The target was an archaeal protein containing a thioredoxin-like fold, and the sequence used may represent a single domain of it.

Target sequence: MAKLEVFTAEPPCPGCLKLLELADKIKEEYGDRIEVVKHIGPCEEFTKCGITVVPAVVIDEKIKLMGVCPSEKTLKTALWEAGA

The site ran from a strand, Lys62 to Met66, through a loop, Gly67 to Ser71, and onto a helix bearing Lys73, Thr74, Thr77, Ala78 and Glu81. A second loop contributed Val53 and Pro55. The binder was a nanobody of 125 residues, numbered here sequentially along the chain and not by an antibody scheme.

Starting nanobody sequence: EVQLVESGGGLVQPGGSLRLSCAASGFSFGVYYMSWVRQAPGKGLEWVATIDPQSGETYYVDSVKGRFTISRDNAKKSLYLQMNSLRAEDTAVYYCARGAWYHASGHGGDAFDHRGQGTLVTVSS

Computed backbone of the complex, before any changes:
Amino acid sequence: MAKLEVFTAEPPCPGCLKLLELADKIKEEYGDRIEVVKHIGPCEEFTKCGITVVPAVVIDEKIKLMGVCPSEKTLKTALWEAGA
Amino acid sequence: EVQLVESGGGLVQPGGSLRLSCAASGFSFGVYYMSWVRQAPGKGLEWVATIDPQSGETYYVDSVKGRFTISRDNAKKSLYLQMNSLRAEDTAVYYCARGAWYHASGHGGDAFDHRGQGTLVTVSS
């Protein structure tokens, strides 16, 4: 089971809204194969994960993508490398 | 360890072309956004272009749109910048950087966690 953490501003910007929507779609598709955790607004997890730009994604504390909502293809490839 | 090595810089006349290359190693190139950034003499870093690792979607600063093309070859772990119709204002050290810069949120800084040593591009008559 891979852990997908998403980070956004509060209130979410358009890119952040796109990432939240993508995360929901991916959770629906993958079900119990992934855990999705949403961090909306500044919190301690931003500092712990080194998140300085939103929207951002962290997968299994290894793969970190910041500053853009990744394409669905990129996100699935990253999940496969982390959890497959 | 992450390594990024740029090449292909040089002296060209205005209106000329150059192709920059970046060789990447030490990370899963195919899942990371890659960017070109540049620094003109006496100025800060300017984001130039970014490319999605899988979809191939590209993003450019307005000043280079239609003249520069970012591309990548994931099998070769390589990033490229084709620069056409070069202007004196394009004179800078160009860096290959891991990460994206995107100001659609309007509030993020750059997201680059690694960059290479740079390659100098001089556009002069």

All structures and binding effects were model predictions, and experiments might show otherwise. Each variant was made from, and compared with, the parent sequence, meaning the best design up to that point.

The change p.Gln54Leu replaced a CDR2 glutamine that lay against the target's Lys73, Thr74 and Thr77 and hydrogen-bonded to Thr74 through its backbone. When it was introduced, the model predicted looser binding. No reliable pose emerged, but a purely hydrophobic side chain may have suited this polar stretch of helix poorly.

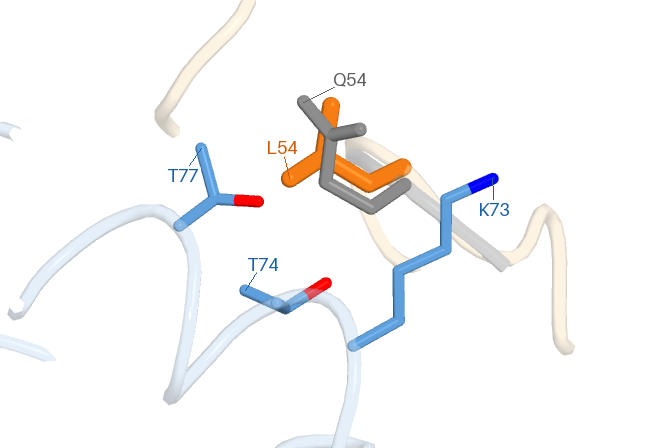
The change p.Gln54Leu beside target Lys73, Thr74 and Thr77, with the old side chain in gray, the new in orange and target residues in blue. Each close-up shows one of several predicted models, with close polar atoms joined by dashes; the discussion ignores those that don't recur across predictions.

Next along CDR2, p.Ser55Asn altered a serine that only grazed the target's Ser71 and Thr74. The variant showed poorer predicted binding. Its placement was uncertain, and such light original contacts offered little explanation.

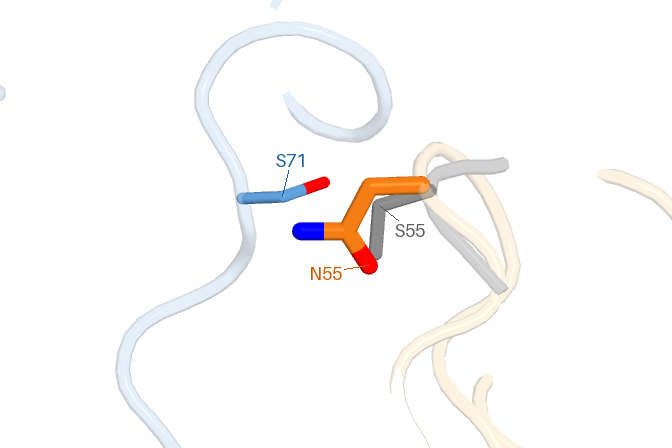
The change p.Ser55Asn near target Ser71, laid onto the earlier design's pose.

In p.Asp52Gly, CDR2 gave up an aspartate that hydrogen-bonded to the target's Ser71 and Thr74, including the backbone of Ser71. As a variant of the parent sequence, it was predicted to be a far weaker binder. The complex could not be modelled with confidence. Glycine has no side chain to accept these bonds, so a polar anchor had probably been lost.

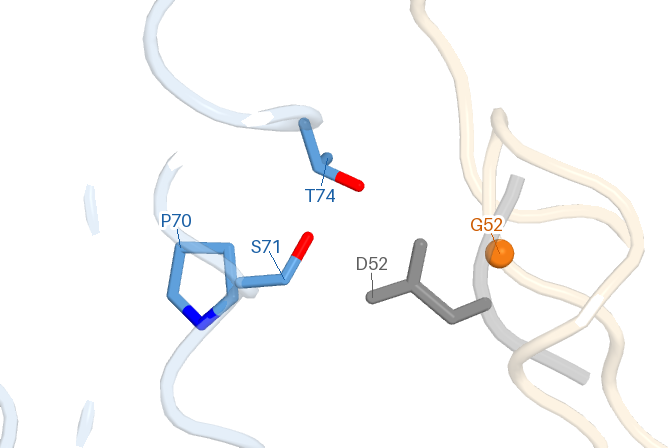
The change p.Asp52Gly with target Pro70, Ser71 and Thr74.

The change p.Asp52Tyr put an aromatic ring in place of the same carboxylate, the partner of target Ser71 and Thr74. With it came much looser computed binding. There was no dependable pose, but a hydroxyl at the end of a long ring seemed unlikely to reproduce the compact bonding of aspartate.

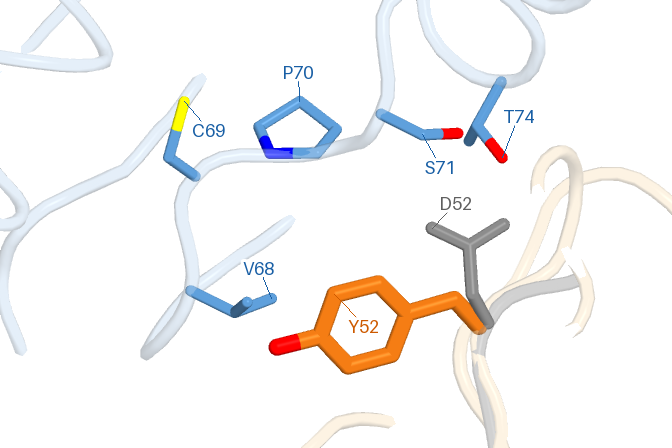
The change p.Asp52Tyr on the earlier design's pose, with target Val68 to Ser71 and Thr74.

In CDR1, p.Val31Ser replaced a valine nestled among the target's Ile63, Thr77, Ala78 and Glu81, where strand met helix. This variant showed poorer binding in the model. Its new contacts were unresolved, although a small polar serine would presumably have buried less nonpolar surface.

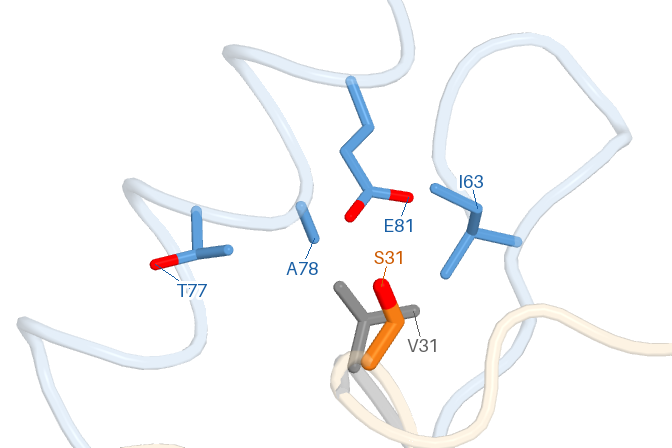
The change p.Val31Ser on the earlier design's pose, among target Ile63, Thr77, Ala78 and Glu81.

The change p.Val31Phe placed a larger hydrophobic group where valine had bridged the target's Ile63 and helix. Relative to the parent sequence, it gave a weaker predicted binder. The model settled on no clear arrangement. Taken with the serine result, this suggested that the recess selected for size as well as nonpolar character.

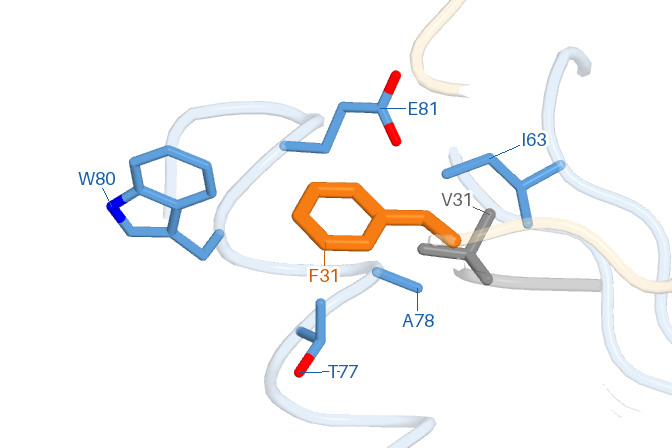
The change p.Val31Phe with target Ile63, Thr77, Ala78, Trp80 and Glu81.

In CDR3, p.Ala111Ile enlarged an alanine that rested on the target's Val53 and Met66. Introducing it led to looser predicted binding. No trustworthy pose was obtained, and the likeliest reading was that this hydrophobic patch accommodated a methyl group more easily than a bulky chain.

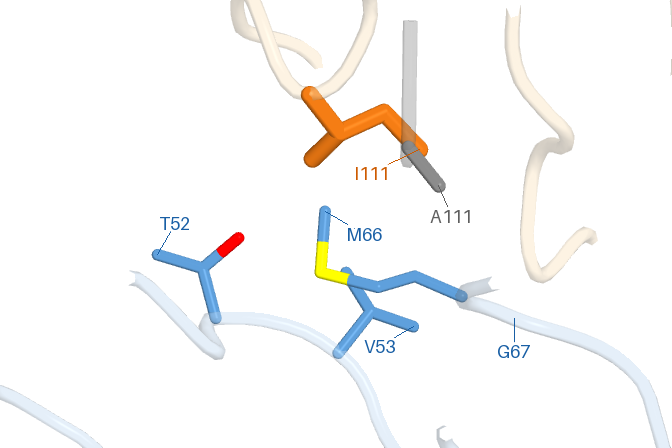
The change p.Ala111Ile with target Thr52, Val53, Met66 and Gly67.

The change p.Trp101Gln exchanged a CDR3 tryptophan that had no persistent contact with the target. The variant showed better predicted binding and became the parent sequence. Glutamine made no lasting contact either, so the interface did not explain the gain. Removing a large ring may have altered the conformations open to the loop.

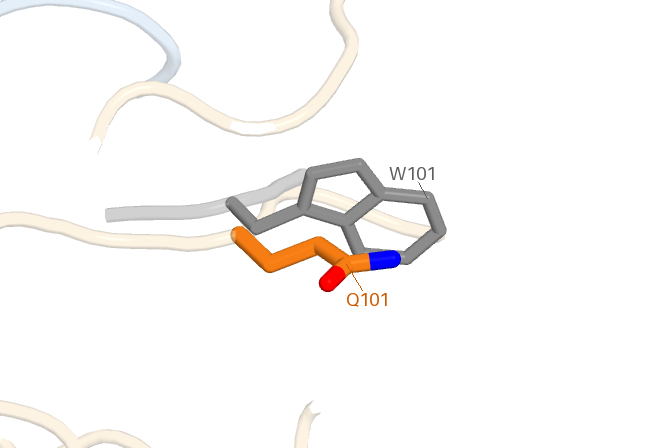
The change p.Trp101Gln, with no target residue near enough to be drawn.

On this background, p.Asp52Ala trimmed to a methyl group the side chain that bonded to target Ser71 and Thr74. As a variant of the new parent sequence, it was computed to be a far weaker binder. It yielded no reliable pose. Alanine has neither the flexibility of glycine nor the bulk of tyrosine, which pointed to the missing carboxylate as the common cause.

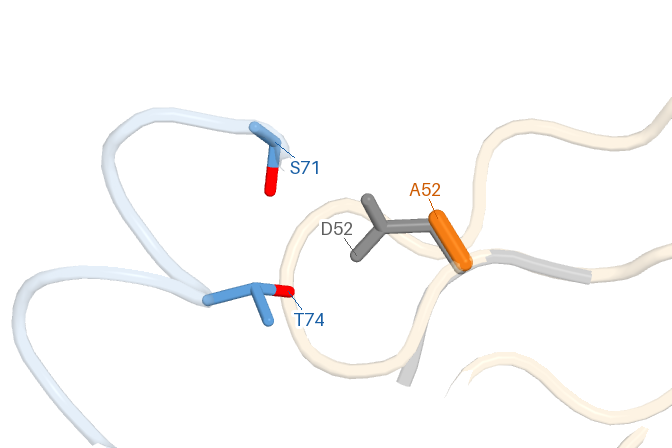
The change p.Asp52Ala beside target Ser71 and Thr74, laid onto the earlier design's pose.

The neighboring change p.Pro53Thr replaced a CDR2 proline that leaned on the target's Thr74. When threonine was introduced, predicted binding became much looser. The resulting geometry was uncertain. Proline restricts the backbone, and it may have held the binder's Asp52 in position besides supplying a contact of its own.

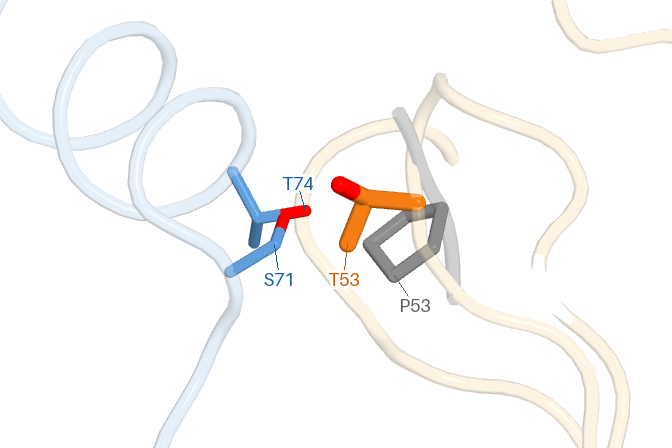
The change p.Pro53Thr on the earlier design's pose, with target Ser71 and Thr74.

The change p.Val31Ser was then made in the parent sequence carrying Gln101, where valine still touched target Ile63, Thr77, Ala78 and Glu81. The variant showed far poorer modelled binding. Again it could not be placed securely, and the altered CDR3 had apparently not relieved the need for nonpolar packing in CDR1.

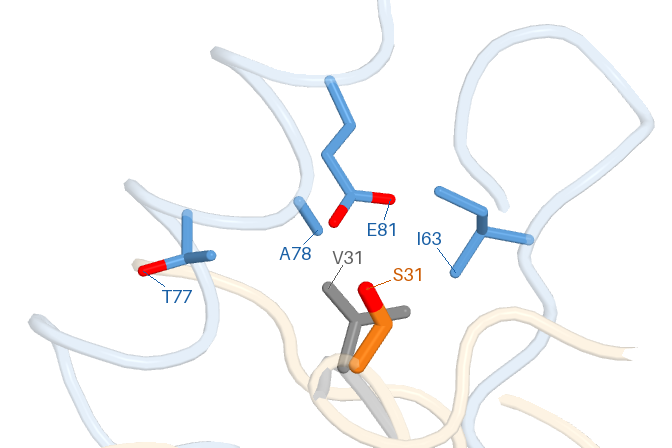
The change p.Val31Ser with target Ile63, Thr77, Ala78 and Glu81, laid onto the earlier design's pose.

Also in CDR1, p.Ser28Thr added a methyl group to a serine that hydrogen-bonded to the target's Glu81. Compared with the parent sequence, this was a weaker predicted binder. Threonine lay against Glu81 but did not form the bond. Its branching may have turned the hydroxyl away from the carboxylate, with simple contact a poor substitute.

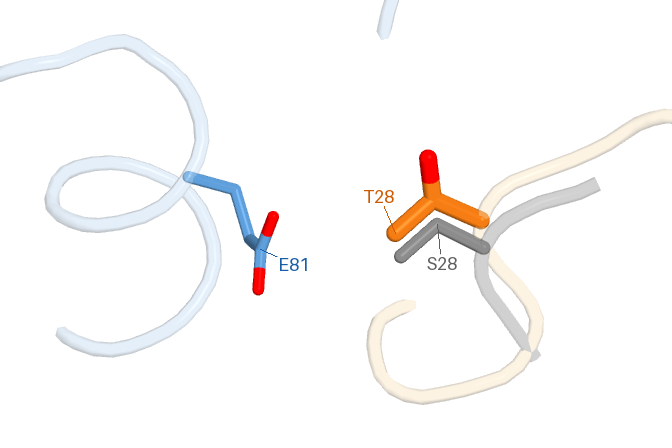
The change p.Ser28Thr beside target Glu81.

The change p.Tyr32Leu replaced a CDR1 tyrosine that lay against Leu65 on the target's strand. Its introduction gave much looser binding in the prediction. No convincing pose remained. Leucine is hydrophobic but lacks the flat ring, reach and hydroxyl of tyrosine, any of which might have mattered along the strand.

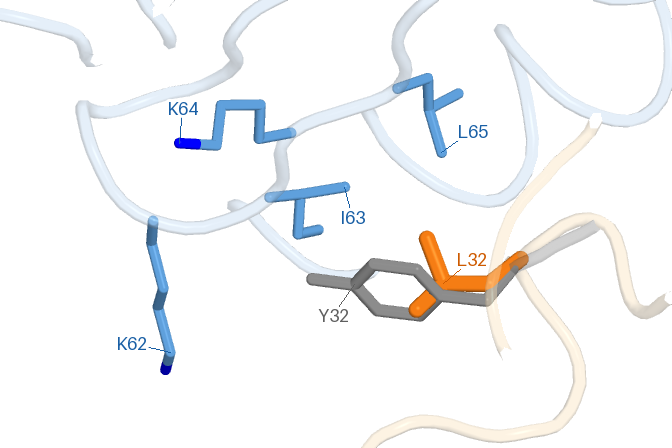
The change p.Tyr32Leu on the earlier design's pose, with target Lys62 to Leu65.

With p.Ala111Leu, a longer side chain replaced the CDR3 methyl group that touched target Val53 and Met66. The variant showed poorer computed binding. Leucine kept the contact with Val53 but lost Met66. As with isoleucine, the added bulk seemed to fit less well against the two target residues.

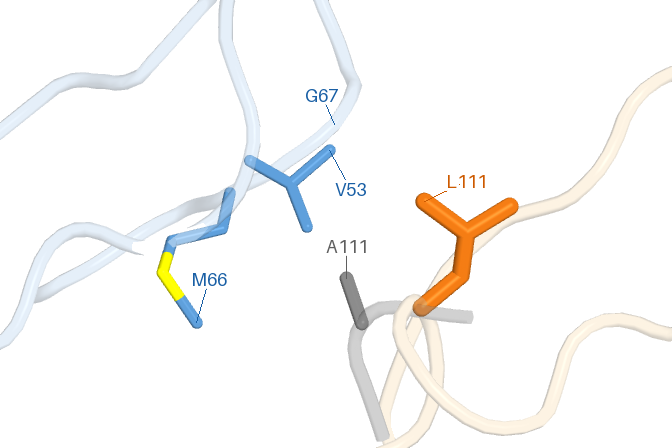
The change p.Ala111Leu with target Val53, Met66 and Gly67.

The change p.Ser55Asp brought a negative charge to CDR2, where serine brushed the target's Ser71, Lys73 and Thr74. As a variant of the parent sequence, it was predicted to be a stronger binder, and it was carried forward. Aspartate merely grazed Ser71, while the backbone bond from binder Gln54 to target Thr74 and the contact of binder Ala111 with target Met66 both disappeared. The contacts therefore did not account for the gain. Longer-range attraction to the target's Lys73 was one possibility, consistent with the poorer result for asparagine, which is similar in shape but neutral.

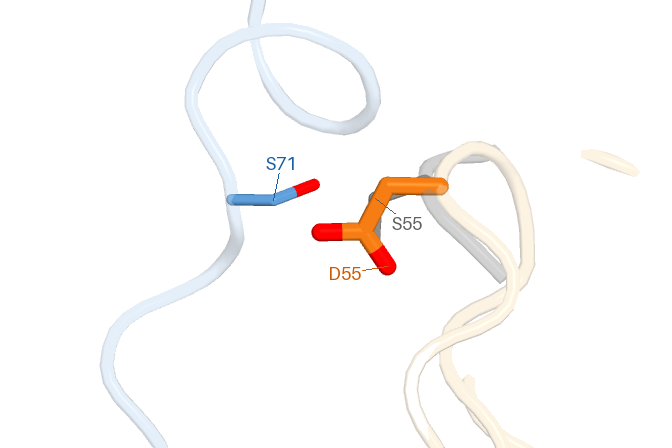
The change p.Ser55Asp near target Ser71.

In CDR3, p.Tyr102Ile replaced a tyrosine that had touched target Gly67 in the starting design but had no stable contact in the current parent sequence. When it was introduced, the model predicted tighter binding, and the variant became the parent sequence. Ile102 formed a backbone-to-backbone hydrogen bond with Gly67. The binder's His103 gained its own main-chain bond to Gly67, along with contacts to target Pro55 and Val68. Isoleucine favors an extended backbone, so it probably acted by aligning this part of CDR3 with the target loop.

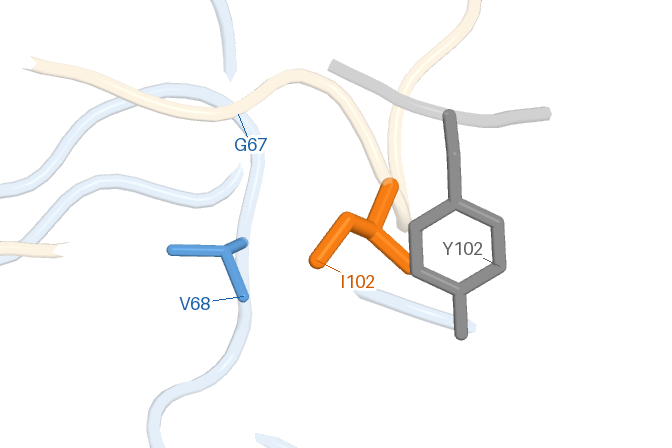
The change p.Tyr102Ile with target Gly67 and Val68.

The change p.His103Ile replaced that adjacent histidine, which lay against target Pro55, Val68 and Cys69 and hydrogen-bonded to the backbones of Gly67 and Cys69. The variant showed far poorer predicted binding. The pose shifted, and Ile103 found no steady partner. Binder Ile102 also lost its bond to Gly67, and binder Ala111 lost a contact with Met66 that had returned in the parent sequence. The flat, polar imidazole appeared to secure the surrounding loop in a way that an aliphatic group could not.

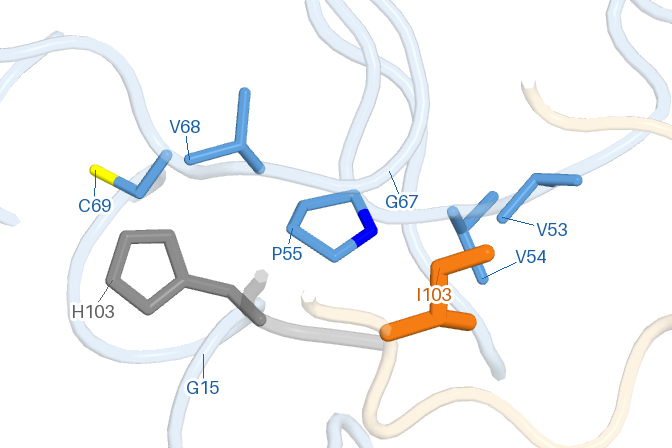
The change p.His103Ile with target Gly15, Val53 to Pro55 and Gly67 to Cys69.

The change p.Gln101Pro affected a CDR3 glutamine that by now lightly touched the target's Gly67. Set against the parent sequence, it gave a far weaker binder in the model. No pose could be assigned reliably. With so little direct contact to lose, the likely cause was the backbone constraint of proline, imposed just before the binder's Ile102 and His103.

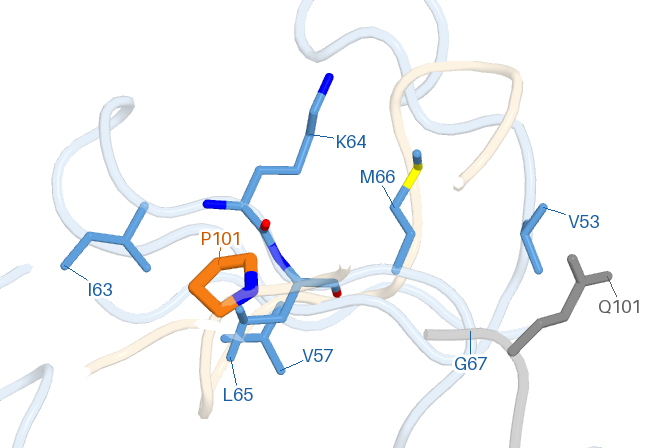
The change p.Gln101Pro on the earlier design's pose, with target Val53, Val57 and Ile63 to Gly67.

The change p.Val31Phe was revisited in the current parent sequence, whose valine remained among target Ile63, Thr77, Ala78 and Glu81. Introducing the ring produced much looser predicted binding. The pose was again undetermined, and the gains elsewhere had seemingly made the recess no more tolerant of bulk.

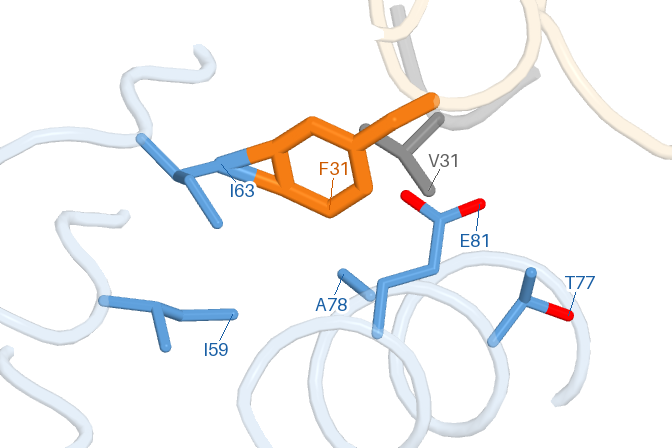
The change p.Val31Phe with target Ile59, Ile63, Thr77, Ala78 and Glu81.

The best design of the series was p.Ser55Asp+p.Trp101Gln+p.Tyr102Ile. It was predicted to bind far better than the starting nanobody, and its interface was modelled with confidence.

Final nanobody sequence: EVQLVESGGGLVQPGGSLRLSCAASGFSFGVYYMSWVRQAPGKGLEWVATIDPQDGETYYVDSVKGRFTISRDNAKKSLYLQMNSLRAEDTAVYYCARGAQIHASGHGGDAFDHRGQGTLVTVSS

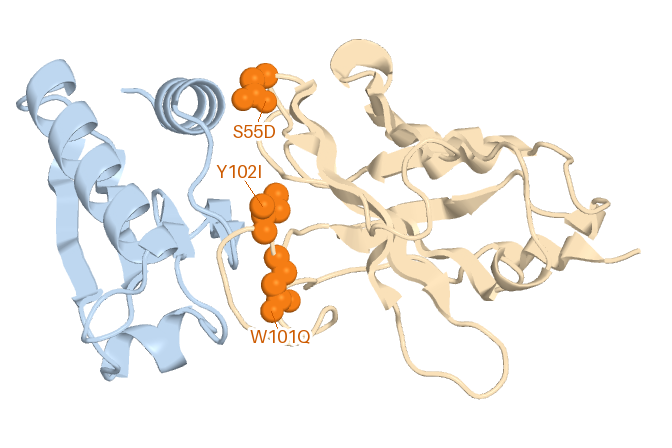
The whole final complex, with the target in pale blue, the binder in pale orange and the side chains that differ from the start as orange spheres.

The predictions favored a binder that engaged the target's helix, strand and connecting loop together. In CDR2, they favored the short carboxylate of Asp52 for hydrogen bonds to target Ser71 and Thr74, supported by a rigid Pro53 and a polar Gln54 against the helix, with an acidic residue at position 55. In CDR1, they favored a compact hydrophobic Val31 between strand and helix, and a small hydroxyl at Ser28 for target Glu81. The binder's aromatic Tyr32 was also preferred, and in the final model it lay against target Ile63 and Leu65 and bonded to the backbone of Lys64.

In CDR3, the preferred arrangement paired the backbones of Ile102 and His103 with target Gly67, while the histidine also met Pro55, Val68 and Cys69. Binder Tyr33 and Ala100 touched target Val68 as well, although neither was varied. Glutamine was favored over tryptophan or proline at position 101, and a small alanine over larger aliphatic groups at position 111. The largest predicted losses, and thus the changes most to be avoided, came from replacing the binder's Asp52, Pro53, Tyr32 or His103, putting serine or phenylalanine at position 31, or placing proline at position 101.